The target is proteasome assembly chaperone 1 (psmG1) from Dictyostelium discoideum.

Target sequence: MFGFEIQPVRSRNWEIEEEEDQEVVSVEIPKPSISFVNDNYKLEFNNNNDTPFNIIVSTNGSPSIFVKGCFESNQFDEIADISYSDIKPLKTTNTNTVLNNKCTVYRHKIEKSMIFITVQYDLPSERCFGFTELVLNTFKNVSQVLVLDKILNTHYLSQNYTHPIPPFTRAIFNSLFKNDYSLTPLESSNIIENLSASFLTICQVKYIPACSILNLYESHLNIESVQSFTPIVKSIYPQLFNNSSLKQEDITSQFKLMINALNKRNDKGMYM

Starting nanobody, numbered sequentially along the chain: QVQLQESGGGLVQPGGSLRLSCAASGFTFSGYWMSWVRQAPGEGREWVSSINSDSGSTHYADSVKGRFTIARDNVKNTLYLLMDSLKSDDTAVYYCARYTKSGWPLDYWGQGTQVTVSS

In silico complex, binder last:
Amino acid sequence: MFGFEIQPVRSRNWEIEEEEDQEVVSVEIPKPSISFVNDNYKLEFNNNNDTPFNIIVSTNGSPSIFVKGCFESNQFDEIADISYSDIKPLKTTNTNTVLNNKCTVYRHKIEKSMIFITVQYDLPSERCFGFTELVLNTFKNVSQVLVLDKILNTHYLSQNYTHPIPPFTRAIFNSLFKNDYSLTPLESSNIIENLSASFLTICQVKYIPACSILNLYESHLNIESVQSFTPIVKSIYPQLFNNSSLKQEDITSQFKLMINALNKRNDKGMYM
Amino acid sequence: QVQLQESGGGLVQPGGSLRLSCAASGFTFSGYWMSWVRQAPGEGREWVSSINSDSGSTHYADSVKGRFTIARDNVKNTLYLLMDSLKSDDTAVYYCARYTKSGWPLDYWGQGTQVTVSS
């Protein structure tokens, strides 16, 4: 039975949506700012053109939980914050370091070419270019960018009707990134969005190798979603896992604490 | 409705020049990054150049760097590609395309304009 009729993608209802998109024009897009924790960092990065950096950007949720739980805080210097005037920081506790509404920039104390940017606020699509431009203008000599990101399972399109059970990962990378790590490419029917899209775009035009690792997850965040990043990051940057004193049980406990805090935040979105 | 319409293509001798234009309508042109992409006969699409929303940065493929100039006029809602020192390898259909609000993919494309460089 032929169950559908082929019509232009733009049905008559779309004219109304396109009109509404046209009318959203006059509001200026808020711009991010970066504040270094001291002037020495500010001077170093403003004038440093010969230090190649590797940048890991983790988006809000499972990617930032992975970064904050997998690596010891004593391995990093907090060097900057990236903020918006309309995004207010939240107070955190020892048991809830994930709900802070902040974007913190870290530099690894030993692997000094490694920069971590934990984006612990959600960015609307229209802000992602400006955020990415600020980052790549601040760190002028970048050898590679890795974006740790997520996509909701219901937005994922499988190529073969084989439906892998979430959580699992996919990679999408620009033509400059060499996949020597056996990463599974994102199927071509899928659309990348937000910071993954902005970093891949700007890195491509700037000739910077870039890859986004997308964790595909169900609506409820679980520990497997966070853990899915470990083998990939270890394959790409094994040096980050040298000399760690963290026990696996401690890492697992940190992940669980932050996951629970984030899942409770979804309930708190109702207090108004 | 988003529309992109290229013009200015044609036949030109090697070493010659052309100026491509792309008229944009149906969206807030000044809010989007824009791109030129080309497709030679029997080949895939090749990125040529991109410009950010306010002309603050421009980017070029190595194959055209120094010969091509991307520009935009946000008052006239028009994207330009100034092509100098044209080579036979530049023969292609040239497309004007728009990035999404956050970047890749290019979500709307024009119909293209043919550029032919031959003696």
């Amino acid at each position: 039975m032929f169950g559908f009729e082929i019509q232009p993608v733009r049905s008559r209802n779309w004219e109304i949506e396109e009109e509404e998109d046209q009318e959203v024009v006059s509001v200026e897009i808020p711009k991010p700012s970066i504040s270094f924790v001291n002037d020495n960092y500010k001077l170093e990065f403003n004038n440093n053109n010969d230090t190649p950096f590797n940048i890991i950007v983790s988006t809000n949720g499972s990617p930032s939980i992975f970064v904050k739980g997998c690596f010891e805080s004593n391995q990093f210097d907090e060097i900057a914050d990236i903020s918006y005037s309309d995004i207010k920081p939240l107070k955190t506790t020892n048991t809830n370091t994930v709900l802070n509404n902040k974007c913190t920039v870290y530099r690894h104390k030993i692997e000094k070419s490694m920069i971590f940017i934990t984006v612990q606020y959600d960015l609307p699509s229209e802000r992602c270019f400006g955020f990415t431009e600020l980052v790549l203008n601040t760190f002028k000599n970048v050898s590679q960018v890795l974006v740790l990101d997520k996509i909701l399972n219901t937005h994922y399109l499988s190529q073969n009707y084989t439906h892998p059970i979430p959580p699992f990962t996919r990679a999408i990378f620009n033509s400059l990134f060499k996949n020597d790590y056996s990463l599974t490419p994102l199927e071509s029917s899928n659309i990348i969005e937000n910071l993954s899209a902005s970093f891949l775009t700007i890195c491509q035009v700037k000739y910077i190798p870039a890859c986004s690792i997308l964790n595909l997850y169900e609506s409820h965040l679980n520990i497997e979603s966070v853990q899915s990043f470990t083998p990939i990051v270890k394959s790409i940057y094994p040096q980050l896992f040298n000399n760690s004193s963290l026990k696996q049980e401690d890492i697992t406990s940190q992940f669980k604490l932050m996951i629970n805090a984030l899942n409770k935040r979804n309930d708190k979105g109702m207090y108004m | 409705q988003v529309q992109l319409q290229e013009s200015g293509g044609g036949l030109v001798q090697p070493g010659g020049s052309l100026r491509l234009s792309c008229a944009a309508s149906g969206f807030t042109f000044s809010g989007y990054w824009m791109s030129w992409v080309r497709q030679a006969p029997g080949e895939g699409r090749e990125w040529v150049s991109s410009i950010n929303s306010d002309s603050g940065s421009t980017h070029y493929a190595d194959s055209v760097k120094g010969r091509f100039t991307i520009a935009r006029d946000n008052v006239k809602n028009t994207l330009y590609l100034l092509m100098d020192s044209l080579k036979s390898d530049d023969t292609a259909v040239y497309y004007c395309a728009r990035y999404t609000k956050s970047g890749w993919p290019l979500d709307y494309w024009g119909q293209g304009t043919q550029v032919t460089v031959s003696s």

All structures and outcomes described here are a model's predictions, and none was measured in an experiment.

## Ser50Phe

The first variant, Ser50Phe in the nanobody's CDR2, scored far below the starting design. The serine had only grazed Val205, on a target helix, and with phenylalanine the model could not place the binder reliably. The ring may have been too bulky for this spot, though so uncertain a structure could not show that.

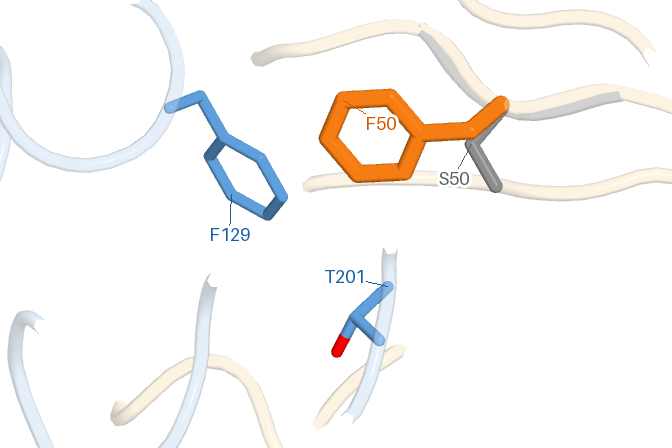
Ser50Phe near target Phe129 and Thr201, with the old binder laid onto the new pose, the old side chain gray, the new one orange and target residues blue. The close-ups each come from a single predicted structure, whose polar contacts are dashed; the text goes by what most predictions agree on, which may be fewer bonds.

## Ser50Thr

Ser50Thr, at the same position, gave a better predicted binder and became the parent for the next swaps. Threonine still made only light contact with target Val205, and binder Ser102 lost a backbone hydrogen bond to target Ser198, so the contacts offered no clear explanation. One possibility is that the added methyl group filled a little space while the hydroxyl was preserved.

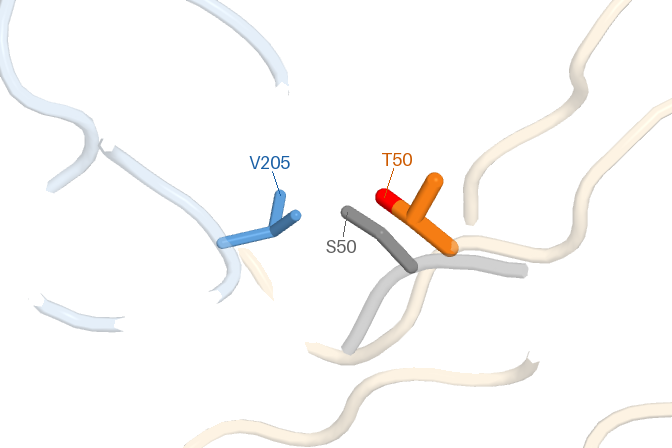
Ser50Thr beside target Val205.

## Trp104Ser

In CDR3, Trp104Ser was computed to be unfavorable and was dropped. The tryptophan had rested against target Phe2, Phe4, Ile172 and Ile192, with its backbone hydrogen-bonded to Thr201. The variant docked differently, its serine touching target Ser175 and bonding to that residue's backbone. A small polar side chain probably could not replace a broad ring among those hydrophobic residues.

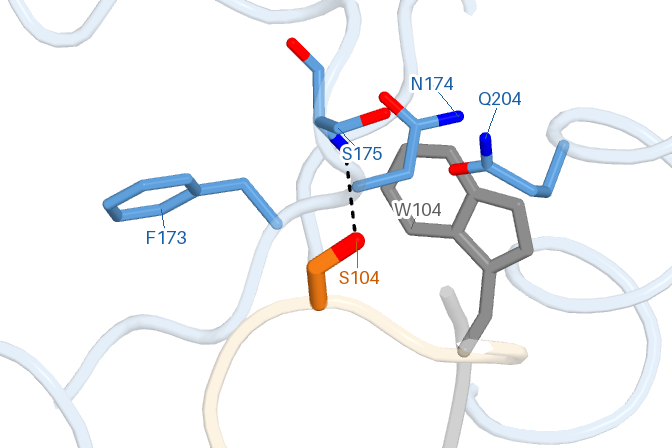
Trp104Ser with target Phe173, Asn174, Ser175 and Gln204, the parent overlaid on the new pose.

## His59Arg

The CDR2 swap His59Arg made the nanobody much less likely to bind, by the model. Histidine had lain against target Val205 and Lys206. Arginine appeared in a different pose, forming a salt bridge with target Glu5, hydrogen bonding to Ser125 and contacting Glu126 and Phe129. Attractive as those contacts looked, the long, charged side chain may have fitted the original site poorly. The parent kept its histidine.

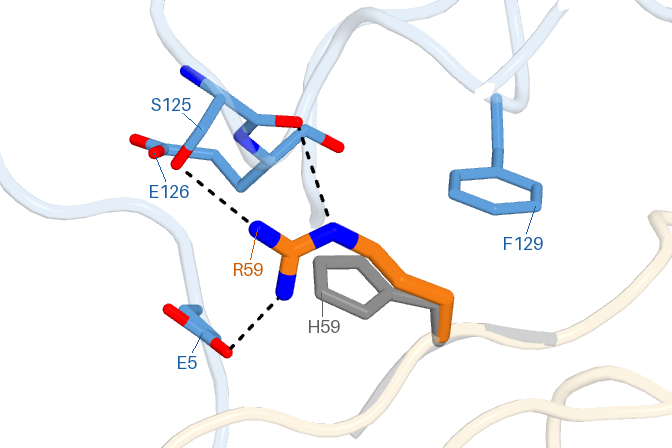
His59Arg with target Glu5, Ser125, Glu126 and Phe129, the parent overlaid on the new pose.

## Tyr108His

Tyr108His, in CDR3, was predicted to be harmless but no improvement, so it was not kept. Tyrosine had leaned on target Ser11, whereas histidine just brushed Asp21. Elsewhere, binder Gln1 gained contact with target Gln22, and binder Val2 and Phe27 with target Asp21. These gains may have offset the loss.

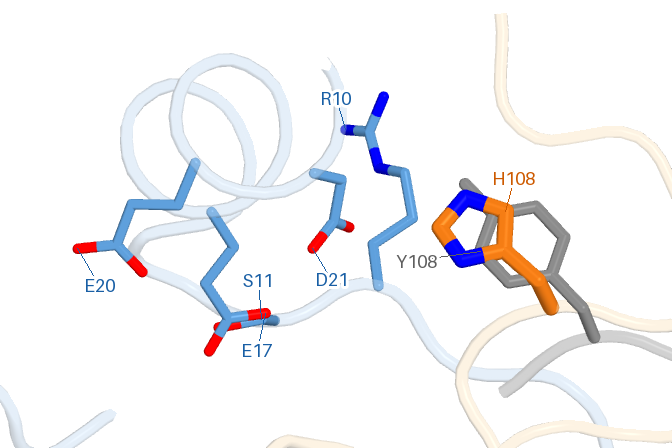
Tyr108His among target Arg10, Ser11, Glu17, Glu20 and Asp21.

## Thr50Val

Back in CDR2, Thr50Val scored far below the parent. Valine sat against target Thr201 and Val205, where threonine had only skimmed Val205, but the binder had changed pose. The two side chains are nearly the same size, with a methyl in valine replacing threonine's hydroxyl. That suggests the hydroxyl, which serine also has, mattered here, although it showed no hydrogen bond to the target. Thr50 stayed.

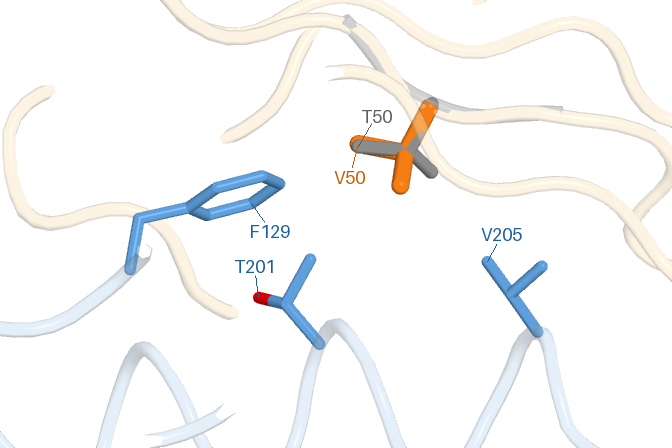
Thr50Val with target Phe129, Thr201 and Val205, the parent overlaid on the new pose.

## His59Phe

His59Phe in CDR2 was predicted to be helpful and joined Thr50 in the parent. Phenylalanine met the same target residues as histidine, Val205 and Lys206. A nonpolar ring plausibly suited the valine and the hydrocarbon stretch of the lysine better. That reading also fits arginine, which offered no aromatic ring and would have put a positive charge beside the lysine.

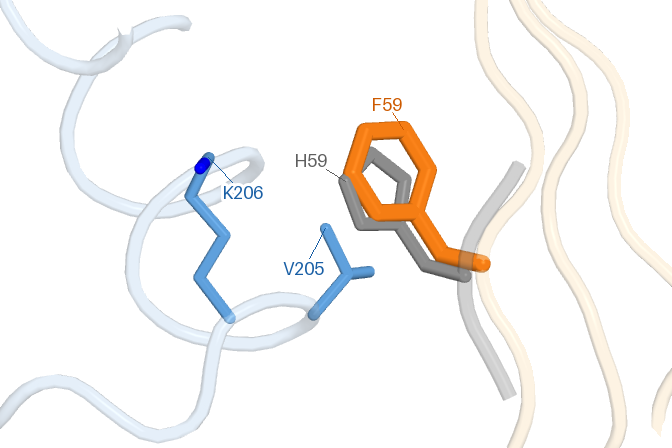
His59Phe beside target Val205 and Lys206.

## Trp104Ser with Phe59 in place

Applied to the updated parent, the CDR3 swap Trp104Ser again produced a poorer predicted binder. Tryptophan's contacts with target Phe4, Ile172 and Ile192 disappeared, along with its backbone hydrogen bond to Thr201. The binder again docked differently, with serine bonding to target Ser175. Phe59 apparently did not make the tryptophan dispensable, and Trp104 remained.

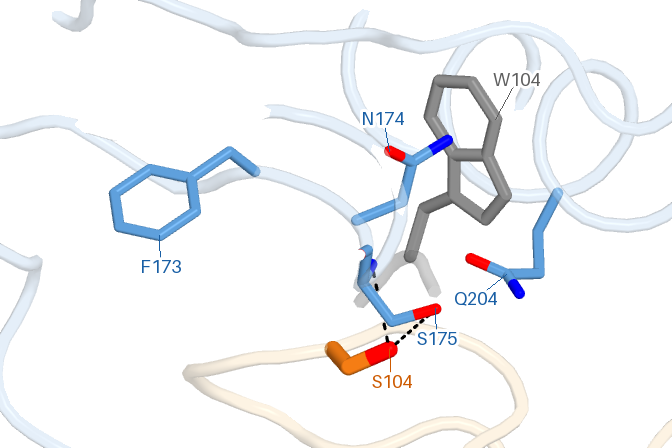
Trp104Ser with target Phe173, Asn174, Ser175 and Gln204, the Phe59 parent overlaid on the new pose.

## Ser30Tyr

In CDR1, Ser30Tyr scored about level with the parent and was set aside. Serine had made glancing contact with target Ser26, and tyrosine did no more with Glu28. Binder Thr28 and Tyr32 gained hydrogen bonds to target Glu23, while binder Trp47 lost contact with target Tyr207. The larger side chain seemed to find little to hold.

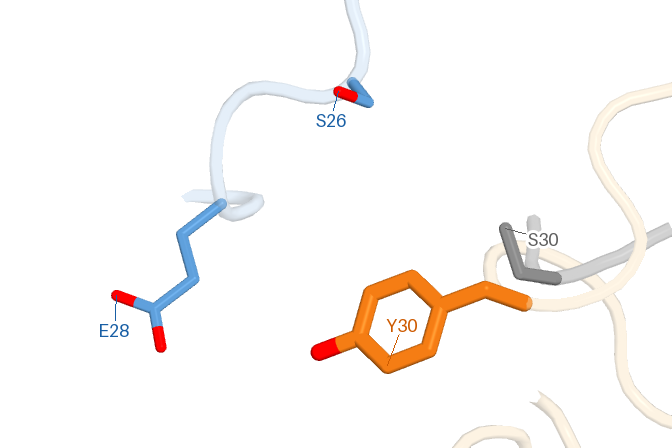
Ser30Tyr near target Ser26 and Glu28.

## Gly31Arg

One residue along, Gly31Arg was computed to be neutral, leaving the parent unchanged. Glycine had no consistent partner, while arginine hydrogen-bonded to the backbone of target Val27. The pose shifted, adding binder contacts with target Glu17, Glu20 and Asp21 but removing others with Ile6, Cys128 and Phe4, the last of these from binder Trp104. The trade may simply have been even.

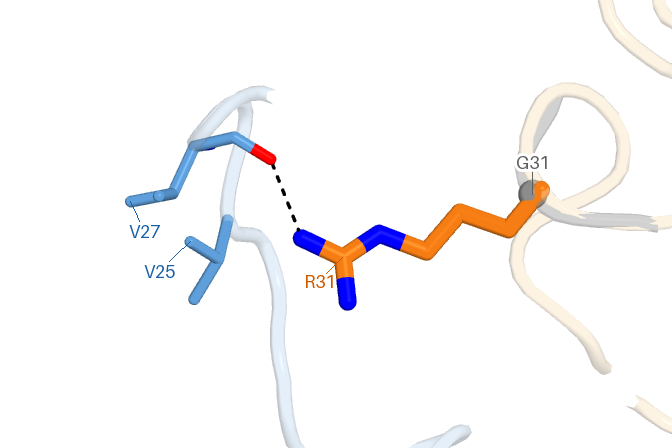
Gly31Arg near target Val25 and Val27.

## Gly31His

Gly31His, at the same CDR1 position, scored above the parent and was carried forward with Thr50 and Phe59. Like arginine, histidine bonded to the backbone of target Val27, but it also nestled against Ile29 and left the pose intact. Binder Ser102 regained its backbone hydrogen bond to target Ser198, though binder Trp47 lost contact with target Tyr207. The compact ring may have reached this target loop without the rearrangement that accompanied arginine.

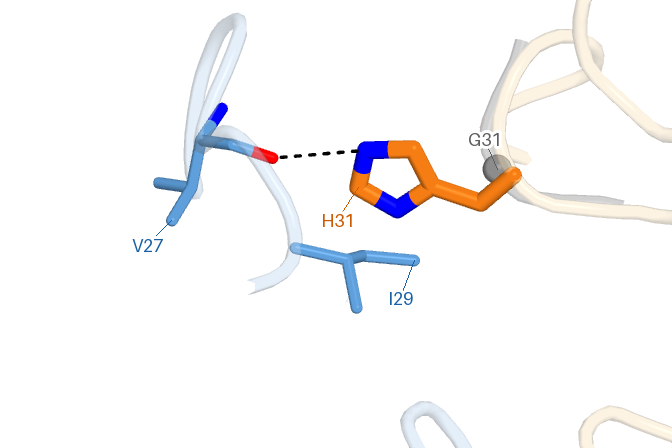
Gly31His beside target Val27 and Ile29.

## Phe27Ser

Also in CDR1, Phe27Ser was predicted to be harmful and was discarded. Phenylalanine had made no lasting contact with the target, and serine scarcely reached target Glu20 and Asp21. Yet the pose shifted. Despite new contacts at the binder's N-terminus, its His31 and Asp62 lost their hydrogen bonds to target Val27 and Tyr207, respectively. Phenylalanine here often supports the CDR1 loop from within, so the effect may have been indirect.

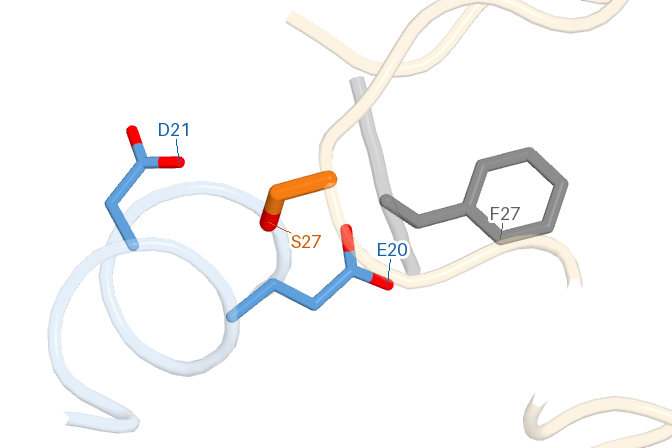
Phe27Ser near target Glu20 and Asp21, the parent overlaid on the new pose.

## Leu106Met

With Leu106Met in CDR3, the nanobody was less likely to bind, by the model, so leucine stayed. It had lightly touched target Val9, whereas methionine settled against Phe2. Binder Val2 and Tyr32 also gained contacts with target Glu19, and binder Thr28 with target Gln22. These added contacts did not explain the decline.

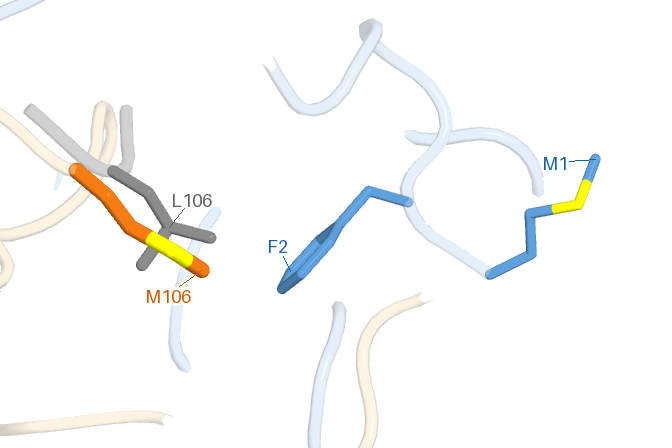
Leu106Met beside target Met1 and Phe2.

## Trp104Gln

The CDR3 variant Trp104Gln was a far poorer predicted binder than the parent. Tryptophan had contacted target Phe4 and Ile192 and bonded through its backbone to Thr201. Glutamine ended up against target Ser175 in a different pose, much as serine had. Neither polar replacement preserved the docking, which points to a need for tryptophan's large hydrophobic surface.

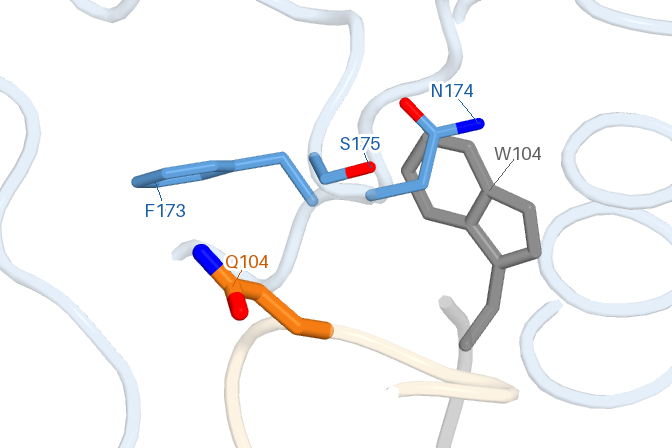
Trp104Gln with target Phe173, Asn174 and Ser175, the parent overlaid on the new pose.

## The design and its interface

The best design of the series carried Gly31His/Ser50Thr/His59Phe. It scored far above the starting nanobody, and its interface was predicted with confidence.

Final sequence: QVQLQESGGGLVQPGGSLRLSCAASGFTFSHYWMSWVRQAPGEGREWVSTINSDSGSTFYADSVKGRFTIARDNVKNTLYLLMDSLKSDDTAVYYCARYTKSGWPLDYWGQGTQVTVSS

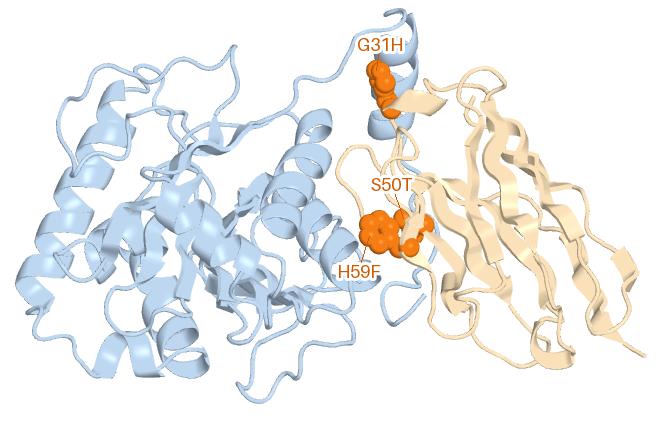
The final complex, with the target pale blue, the binder pale orange and the side chains of His31, Thr50 and Phe59 as orange spheres.

The predictions favor a binder that covers the target's helical surface around Phe129, Thr201 and Val205 and reaches the neighboring loops. In the final model, binder Trp33 and Tyr99 lay against target Phe129, and binder Trp47 against target Phe2 and Val205. Hydrogen bonds linked binder Asn52 to target Glu133, and binder Ser102 to target Asn194 and Ser198. These binder positions were never varied, so their importance is inferred from the structure alone.

Among the binder positions tested, the model prefers tryptophan at 104 for target Phe4 and Ile192, and a nonpolar aromatic ring at 59 for target Val205 and Lys206. It favors a small, hydroxyl-bearing side chain at 50, with threonine ahead of serine, and histidine at 31 to engage target Val27 and Ile29. Binder Phe27 and Leu106 look worth keeping despite little direct contact, while positions 30 and 108 each tolerated the one swap tried. The predictions argue against serine or glutamine at 104, arginine at 59, and purely hydrophobic replacements such as valine or phenylalanine at 50.